Biochemist: The target is ADP-ribosylation factor-like protein 2-binding protein from Hydra vulgaris: MSAEQKEELLDEFLCNKPTPSNTQDKFFDSVIGFIEDIVVHPDFQHKQTNFLDKYCHEFEHCEENKLIYTPIFNEYVSMIEKHIESELVLRLPKFDMSEFMKILPARRNEVSEELFEMLLSLTDFLIFKELILDHKSYRDGKVADLSFGLTVTSFRKH

The starting design is a 64-residue minibinder: NNKRKLKREIKQLLLELQVAARKKGKKLSPDFVEYIRKSMKNDDVTEEKLKELYDILQKIKKKQ

This is the structural model for those sequences.
């Protein structure tokens, strides 16, 4: 694709964001925006990847669950929630991660599907198990790291 | 397996692009996002199609 075609494609995929009209929607949007910033930040991604690297060999693709899976899942949830809370406390002093996670399901249509699924991995063990097994398969397959590394193709082309 | 990994990576890219667009006061086209989500939910989707979607999203990310 030419540089002009790439630029035209990008412009076609963006549109103006609607402005929220009420105060409660503005507050919830702010919380969601901060969490989005946190979870796309390399610090978060490195912590998540390091955890999955450390424990993925303990997991198997069978339907039976080992007893060790539960402590590993609980440690994952604690690590992720602690990271999110530590990043938010200065911006939103009244933020409470436990209360947020309780209200989130009722407001799922106000959250991108991708963020909602990531947050669900903190409450749904089967979503977490799928995540860590997918990570194990990635490492075992020696497939290029499409999500974590700069690829030579995407950097050098522009 | 390989499809599941690509879907996870596409979901991550979608999130990253949504954040980047929000910082510009914009959002990704709802039709574009829905097309990608529907493709990933299709049980018959091919690995080649998922790689194509991944490559498109990477090009959009690089331009941001």
């Amino acid at each position: 694709m030419s540089a002009e075609q790439k630029e035209e494609l990008l412009d076609e995929f963006l549109c103006n964001k609607p402005t929220p009209s009420n105060t409660q929607d503005k507050f919830f949007d702010s919380v969601i925006g901060f969490i989005e910033d946190i979870v796309v930040h390399p610090d978060f991604q490195h912590k998540q990847t390091n955890f999955l690297d450390k424990y993925c060999h303990e997991f198997e693709h069978c339907e039976e669950n080992k007893l060790i899976y539960t402590p590993i899942f609980n440690e994952y949830v604690s690590m992720i929630e602690k990271h999110i809370e530590s990043e938010l406390v200065l911006r939103l002093p009244k933020f409470d991660m436990s209360e947020f996670m309780k209200i989130l399901p009722a407001r799922r249509n106000e959250v991108s599907e991708e963020l909602f699924e990531m947050l669900l991995s903190l409450t749904d063990f089967l979503i977490f198990k799928e995540l860590i097994l997918d990570h194990k398969s990635y490492r075992d397959g020696k497939v290029a790291d499409l999500s974590f590394g700069l690829t030579v193709t995407s950097f050098r082309k522009h | 397996n390989n499809k599941r990994k690509l879907k996870r990576e596409i979901k991550q890219l979608l999130l990253e692009l949504q954040v980047a667009a929000r910082k510009k006061g914009k959002k990704l086209s709802p039709d574009f996002v829905e097309y990608i989500r529907k493709s990933m939910k299709n049980d018959d989707v091919t690995e080649e199609k998922l790689k194509e979607l991944y490559d498109i999203l990477q090009k959009i990310k690089k331009k941001q």

Where do they meet?

Structural biologist: On a largely helical, acidic surface. The binder's first helix crosses target Glu36, Asp37, Val40 and Glu114, its loop runs along target Phe13 to Asn16, and its second helix reaches target Glu113. All structures here are models, and all binding outcomes are predicted from them, not measured. Each mutant is compared with the template, the best design so far.

Biochemist: Does R8L with Q58L weaken or strengthen the association?

Structural biologist: Neither, in the prediction, so the template stays. Binder Arg8 only grazes the target, and leucine rests against target Asp134 to no evident benefit. Position 58 makes no lasting contact either way.

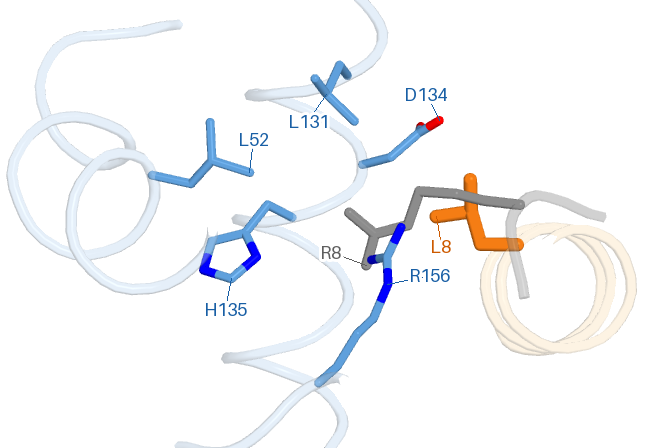
R8L near target Leu131, Asp134 and His135, with the old side chain gray, the new one orange and target residues blue. The close-ups each come from a single predicted structure, whose polar contacts are dashed; a bond that most other predictions lack is treated as absent in the text.

Biochemist: Is R37Q an upgrade or a downgrade?

Structural biologist: A predicted upgrade, and the new template. Binder Arg37 forms salt bridges with target Glu113 and Glu114; glutamine still lies against the first and hydrogen-bonds to the second. Binder Lys5 gains a bridge to target Asp145, but these contacts don't clearly explain the improvement.

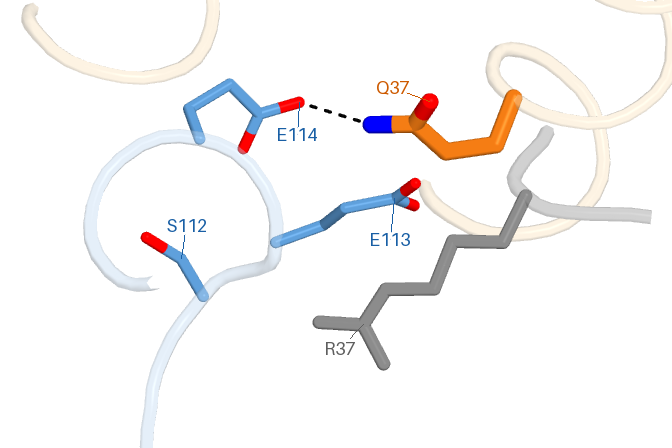
R37Q beside target Glu113 and Glu114.

Biochemist: What happens with K5V, N42D, I60L and K63R?

Structural biologist: Predicted binding improves, and all four are kept. Binder Val5 trades that bridge for packing against target Tyr138 and Gly141, while binder Glu9 picks up target Tyr138 and Lys142. Leucine 60 keeps the contact with target Phe13, and positions 42 and 63 contribute little. Valine plausibly suits the aromatic ring, though no swap is isolated.

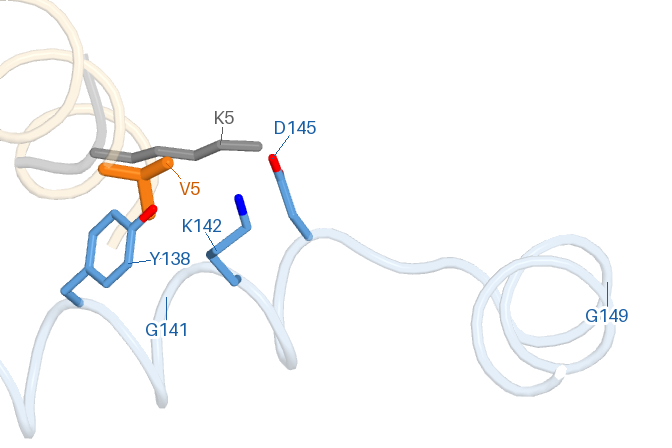
K5V near target Tyr138, Gly141 and Asp145.

Biochemist: Do E9Q, K11E, R22N and F32L weaken or strengthen binding?

Structural biologist: They weaken it greatly in the model. Binder Arg22 bridges target Glu36 and Asp37, whereas the short, neutral asparagine manages only a hydrogen bond to Glu36. Binder Glu11 puts negative charge near target Glu117, Gln9 loses the bridge to target Lys142, and Leu32 still meets target Phe13. The charge changes are likely culprits.

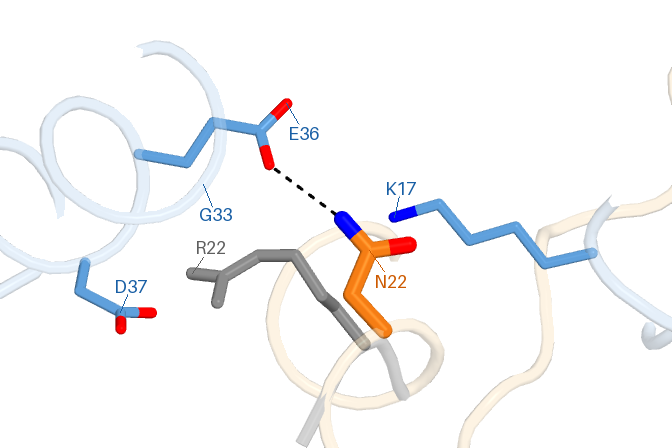
R22N beside target Gly33, Glu36 and Asp37.

Biochemist: Is K27E an upgrade or a downgrade?

Structural biologist: A predicted downgrade. The backbone hydrogen bond to target Cys15 survives, and glutamate adds contact with target Lys17, but binder Glu9 loses its bridge. Reversing a charge against an acidic target may be the cost.

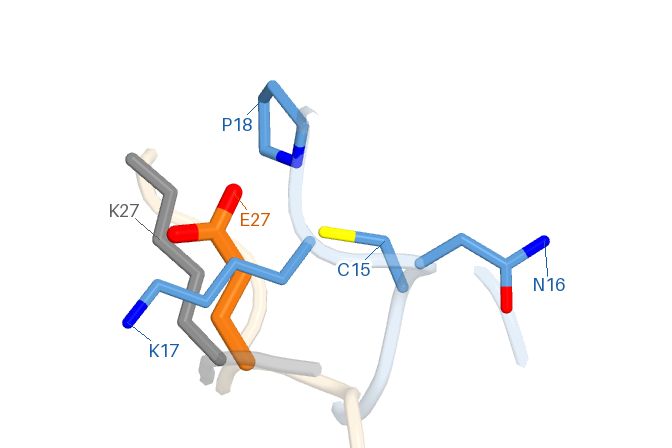
K27E along target Cys15 to Pro18.

Biochemist: What if we go with Q12S, E16W, L28D and F32K?

Structural biologist: Predicted binding is roughly unchanged, though the pose shifts, and the template stays. Binder Lys32 lies against target Leu9 and Glu12, where phenylalanine met target Phe13. Binder Trp16 covers target Val40, perhaps compensating. Positions 12 and 28 stay marginal.

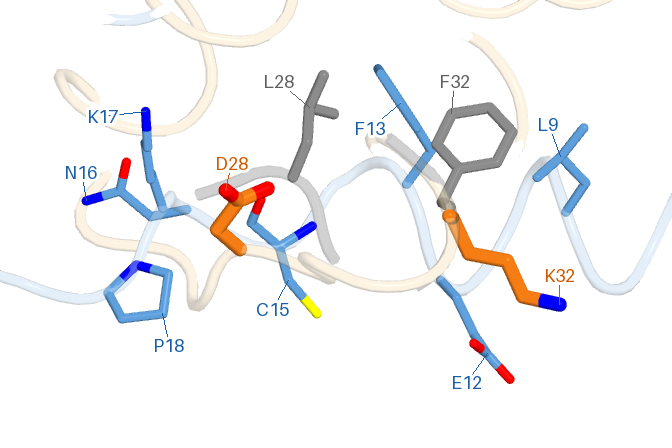
L28D and F32K near target Glu12, Phe13 and Cys15, with the old binder laid onto the new pose.

Biochemist: Do V5E, R8Y, R22Q and Q37N weaken or strengthen the association?

Structural biologist: The prediction is far weaker, with no reliable placement of the binder, so I can't describe new contacts. The swaps disturb packing on target Tyr138, bridges to target Asp134, Glu36 and Asp37, and a hydrogen bond to target Glu114. Binder Arg22 is again replaced, but blame can't be assigned.

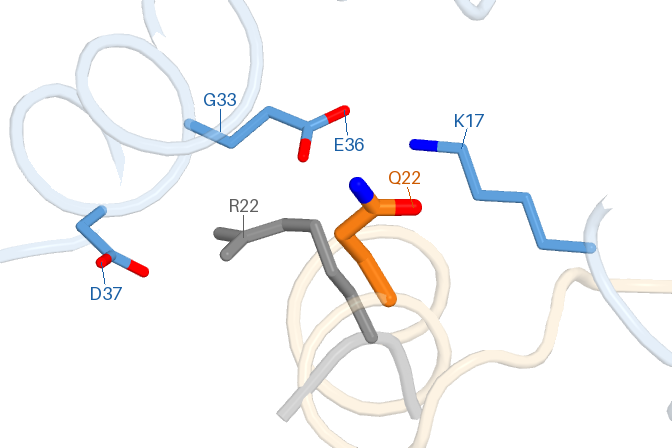
R22Q with target Gly33, Glu36 and Asp37.

Biochemist: Is V19I an upgrade or a downgrade?

Structural biologist: A downgrade, as modeled. Both side chains sit against target Glu36 and Val40. The extra carbon may crowd a snug spot, though the contacts don't show why.

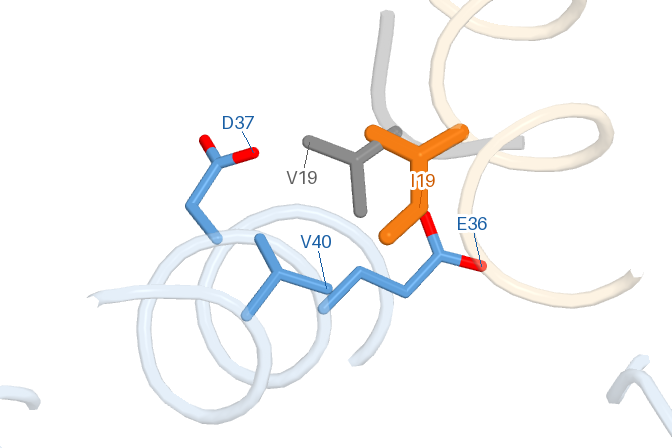
V19I against target Glu36 and Val40.

Biochemist: What happens with V5F, L14M, K26V and S29F?

Structural biologist: Predicted binding gets much weaker. Binder Lys26 lies along target Leu14 and Cys15 and hydrogen-bonds to target Asn16; valine, short and nonpolar, keeps only Cys15. Binder Phe5 retains target Tyr138 but loses Gly141, Met14 stays on target Glu114, and Phe29 preserves the backbone bond to target Phe13. Losing the lysine's reach is one possible cause.

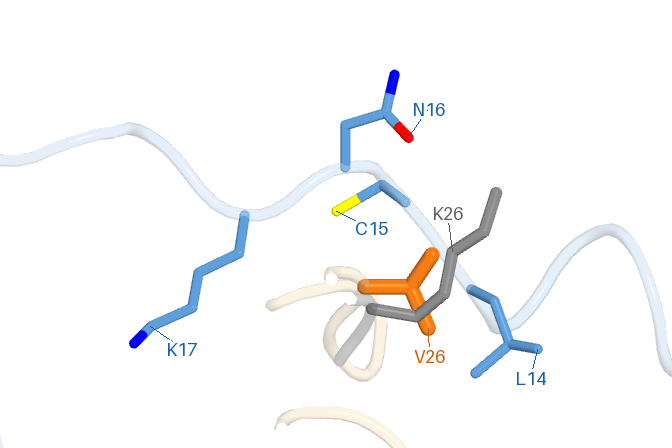
K26V beside target Leu14, Cys15 and Asn16.

Biochemist: Do K11N, Q12L, K26E and Q37V weaken or strengthen binding?

Structural biologist: They weaken it sharply in the prediction, and the binder sits differently. Binder Glu26 and Val37 both lose hold of the target, while Asn11 and Leu12 lie against target Glu114. Removing two lysines and a hydrogen-bonding glutamine probably suits this acidic surface poorly.

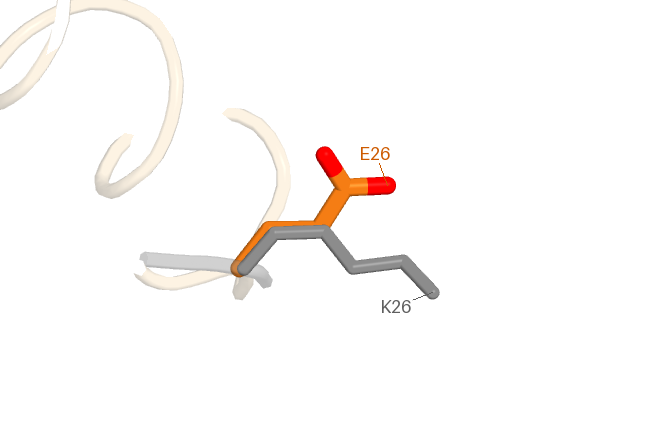
K26E, with the old binder laid onto the new pose and no target residue close enough to draw.

Biochemist: Is K11R an upgrade or a downgrade?

Structural biologist: Neither; a predicted sideways move, so lysine stays. Both long, positive side chains rest against target Glu114.

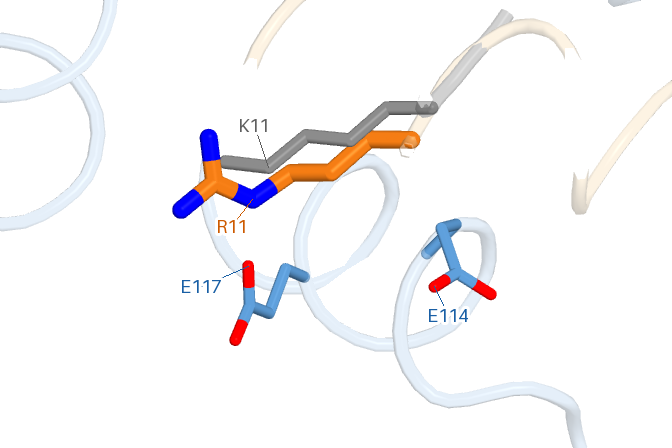
K11R near target Glu114 and Glu117.

Biochemist: What happens with L14F and Q37R?

Structural biologist: Predicted binding gets weaker. Binder Arg37 restores the bridges to target Glu113 and Glu114, and binder Phe14 takes leucine's place against Glu114. The contacts show no obvious penalty, and either swap could be responsible.

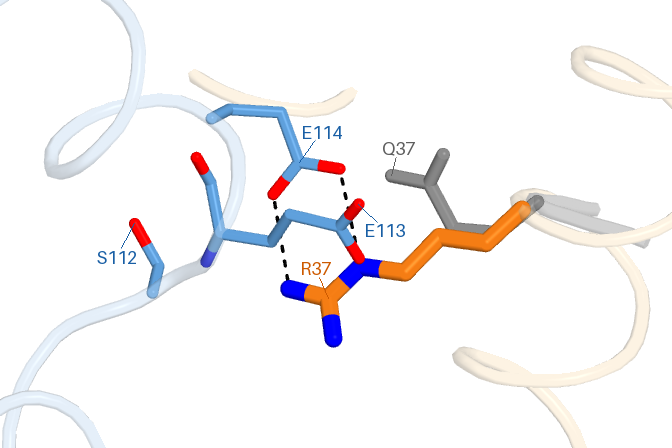
Q37R beside target Glu113 and Glu114.

Biochemist: Does L14F with A21L weaken or strengthen the association?

Structural biologist: Weakens it, by prediction. Binder Leu21 reaches target Leu14, which alanine only brushes, but binder Lys26 loses its bond to target Asn16. Binder Phe14, again on target Glu114, is common to both setbacks, suggesting that its rigid ring fits poorly.

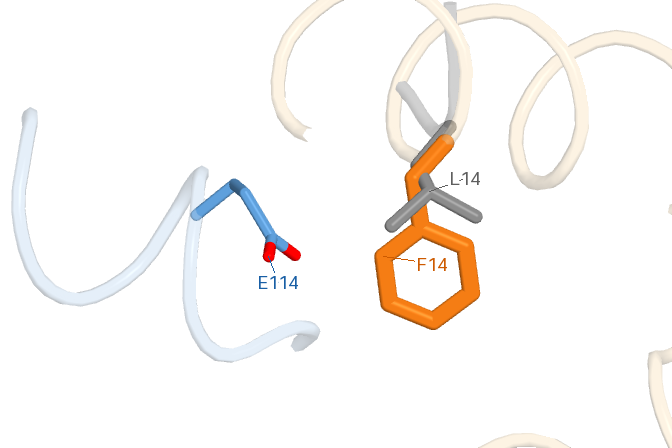
L14F against target Glu114.

Biochemist: Is R8Y with Q37R an upgrade or a downgrade?

Structural biologist: A predicted upgrade, and both swaps enter the template. Binder Tyr8 gives up arginine's bridge to target Asp134 but packs against target Asp134, His135 and Tyr138, keeping the hydrogen bond to His135. Binder Arg37 regains its bridges, and binder Arg4 and Lys11 bridge target Glu130 and Glu117. Since glutamine earlier beat arginine at 37, I suspect the tyrosine, whose ring offers both breadth and a hydroxyl.

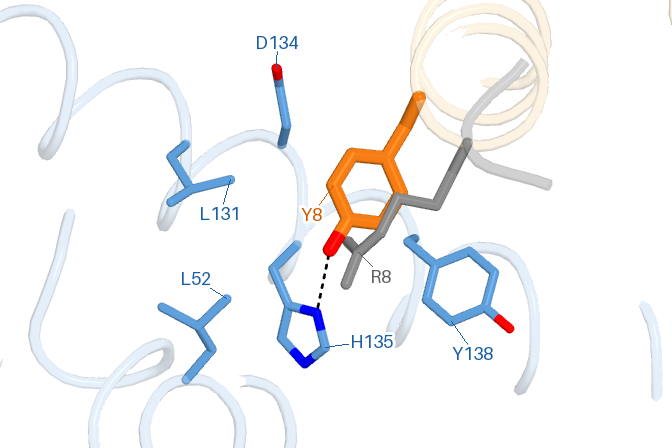
R8Y among target Asp134, His135 and Tyr138.

Biochemist: What happens with E9Q, A21L, P30E and K59A?

Structural biologist: Predicted binding improves, so all four are carried forward. Binder Leu21 and Ala59 settle against target Leu14 and Leu10, respectively. Binder Gln9 stays on target Tyr138, and Glu30 makes no stable contact. The added nonpolar packing may help, though the credit can't be divided.

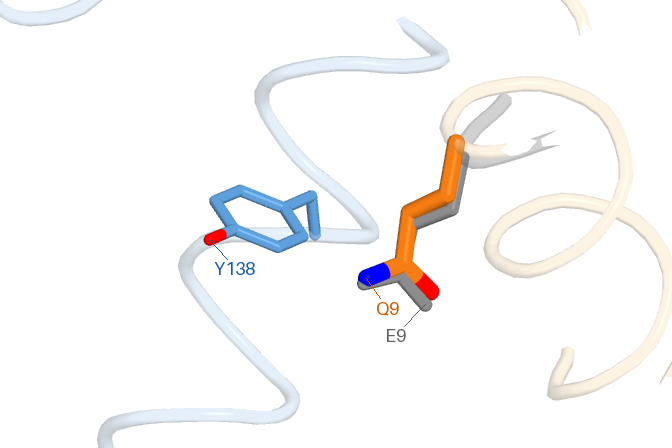
E9Q beside target Tyr138.

Biochemist: Does R63K weaken or strengthen binding?

Structural biologist: Neither, as computed, so arginine stays. It bridges target Glu7 and Asp11 and touches Leu10. Lysine keeps the Asp11 bridge and contact with Glu7, which apparently suffices.

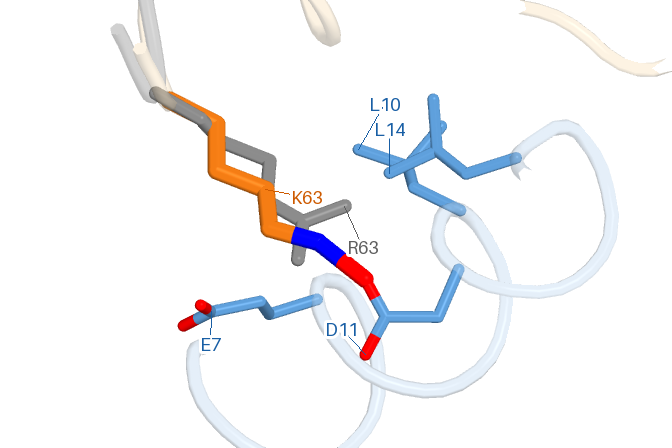
R63K near target Glu7, Leu10 and Asp11.

Biochemist: Which design comes out best overall?

Structural biologist: The one carrying K5V, R8Y, E9Q, A21L, P30E, N42D, K59A, I60L and K63R, with position 37 back to arginine. It is predicted to bind far better than the start, with a confidently modeled interface: NNKRVLKYQIKQLLLELQVALRKKGKKLSEDFVEYIRKSMKDDDVTEEKLKELYDILQALKKRQ

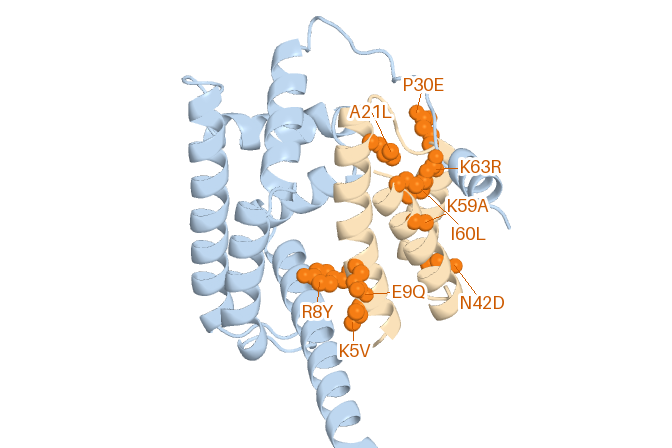
The final complex, with the target pale blue, the binder pale orange and side chains that differ from the start as orange spheres.

Biochemist: So what does this target want?

Structural biologist: The predictions favor positive side chains facing its acidic patches: binder Arg22 at target Glu36 and Asp37, Arg4 and Lys11 around target Glu130, Asp134 and Glu117, and arginine or lysine at 63 by target Asp11. Position 37 takes arginine or glutamine, depending on context.

Between these, they favor fitted packing: binder Val5 and Tyr8 around target Tyr138, Val19 on target Val40, and Leu21, Ala59 and Leu60 on target Leu10 and Leu14. The binder's loop holds target Phe13 and Cys15 through backbone hydrogen bonds.

They argue against isoleucine at binder position 19 and glutamate at 27. Less certainly, since these swaps never come alone, they disfavor phenylalanine at 14, glutamate at 11, and replacing Arg22 or Lys26.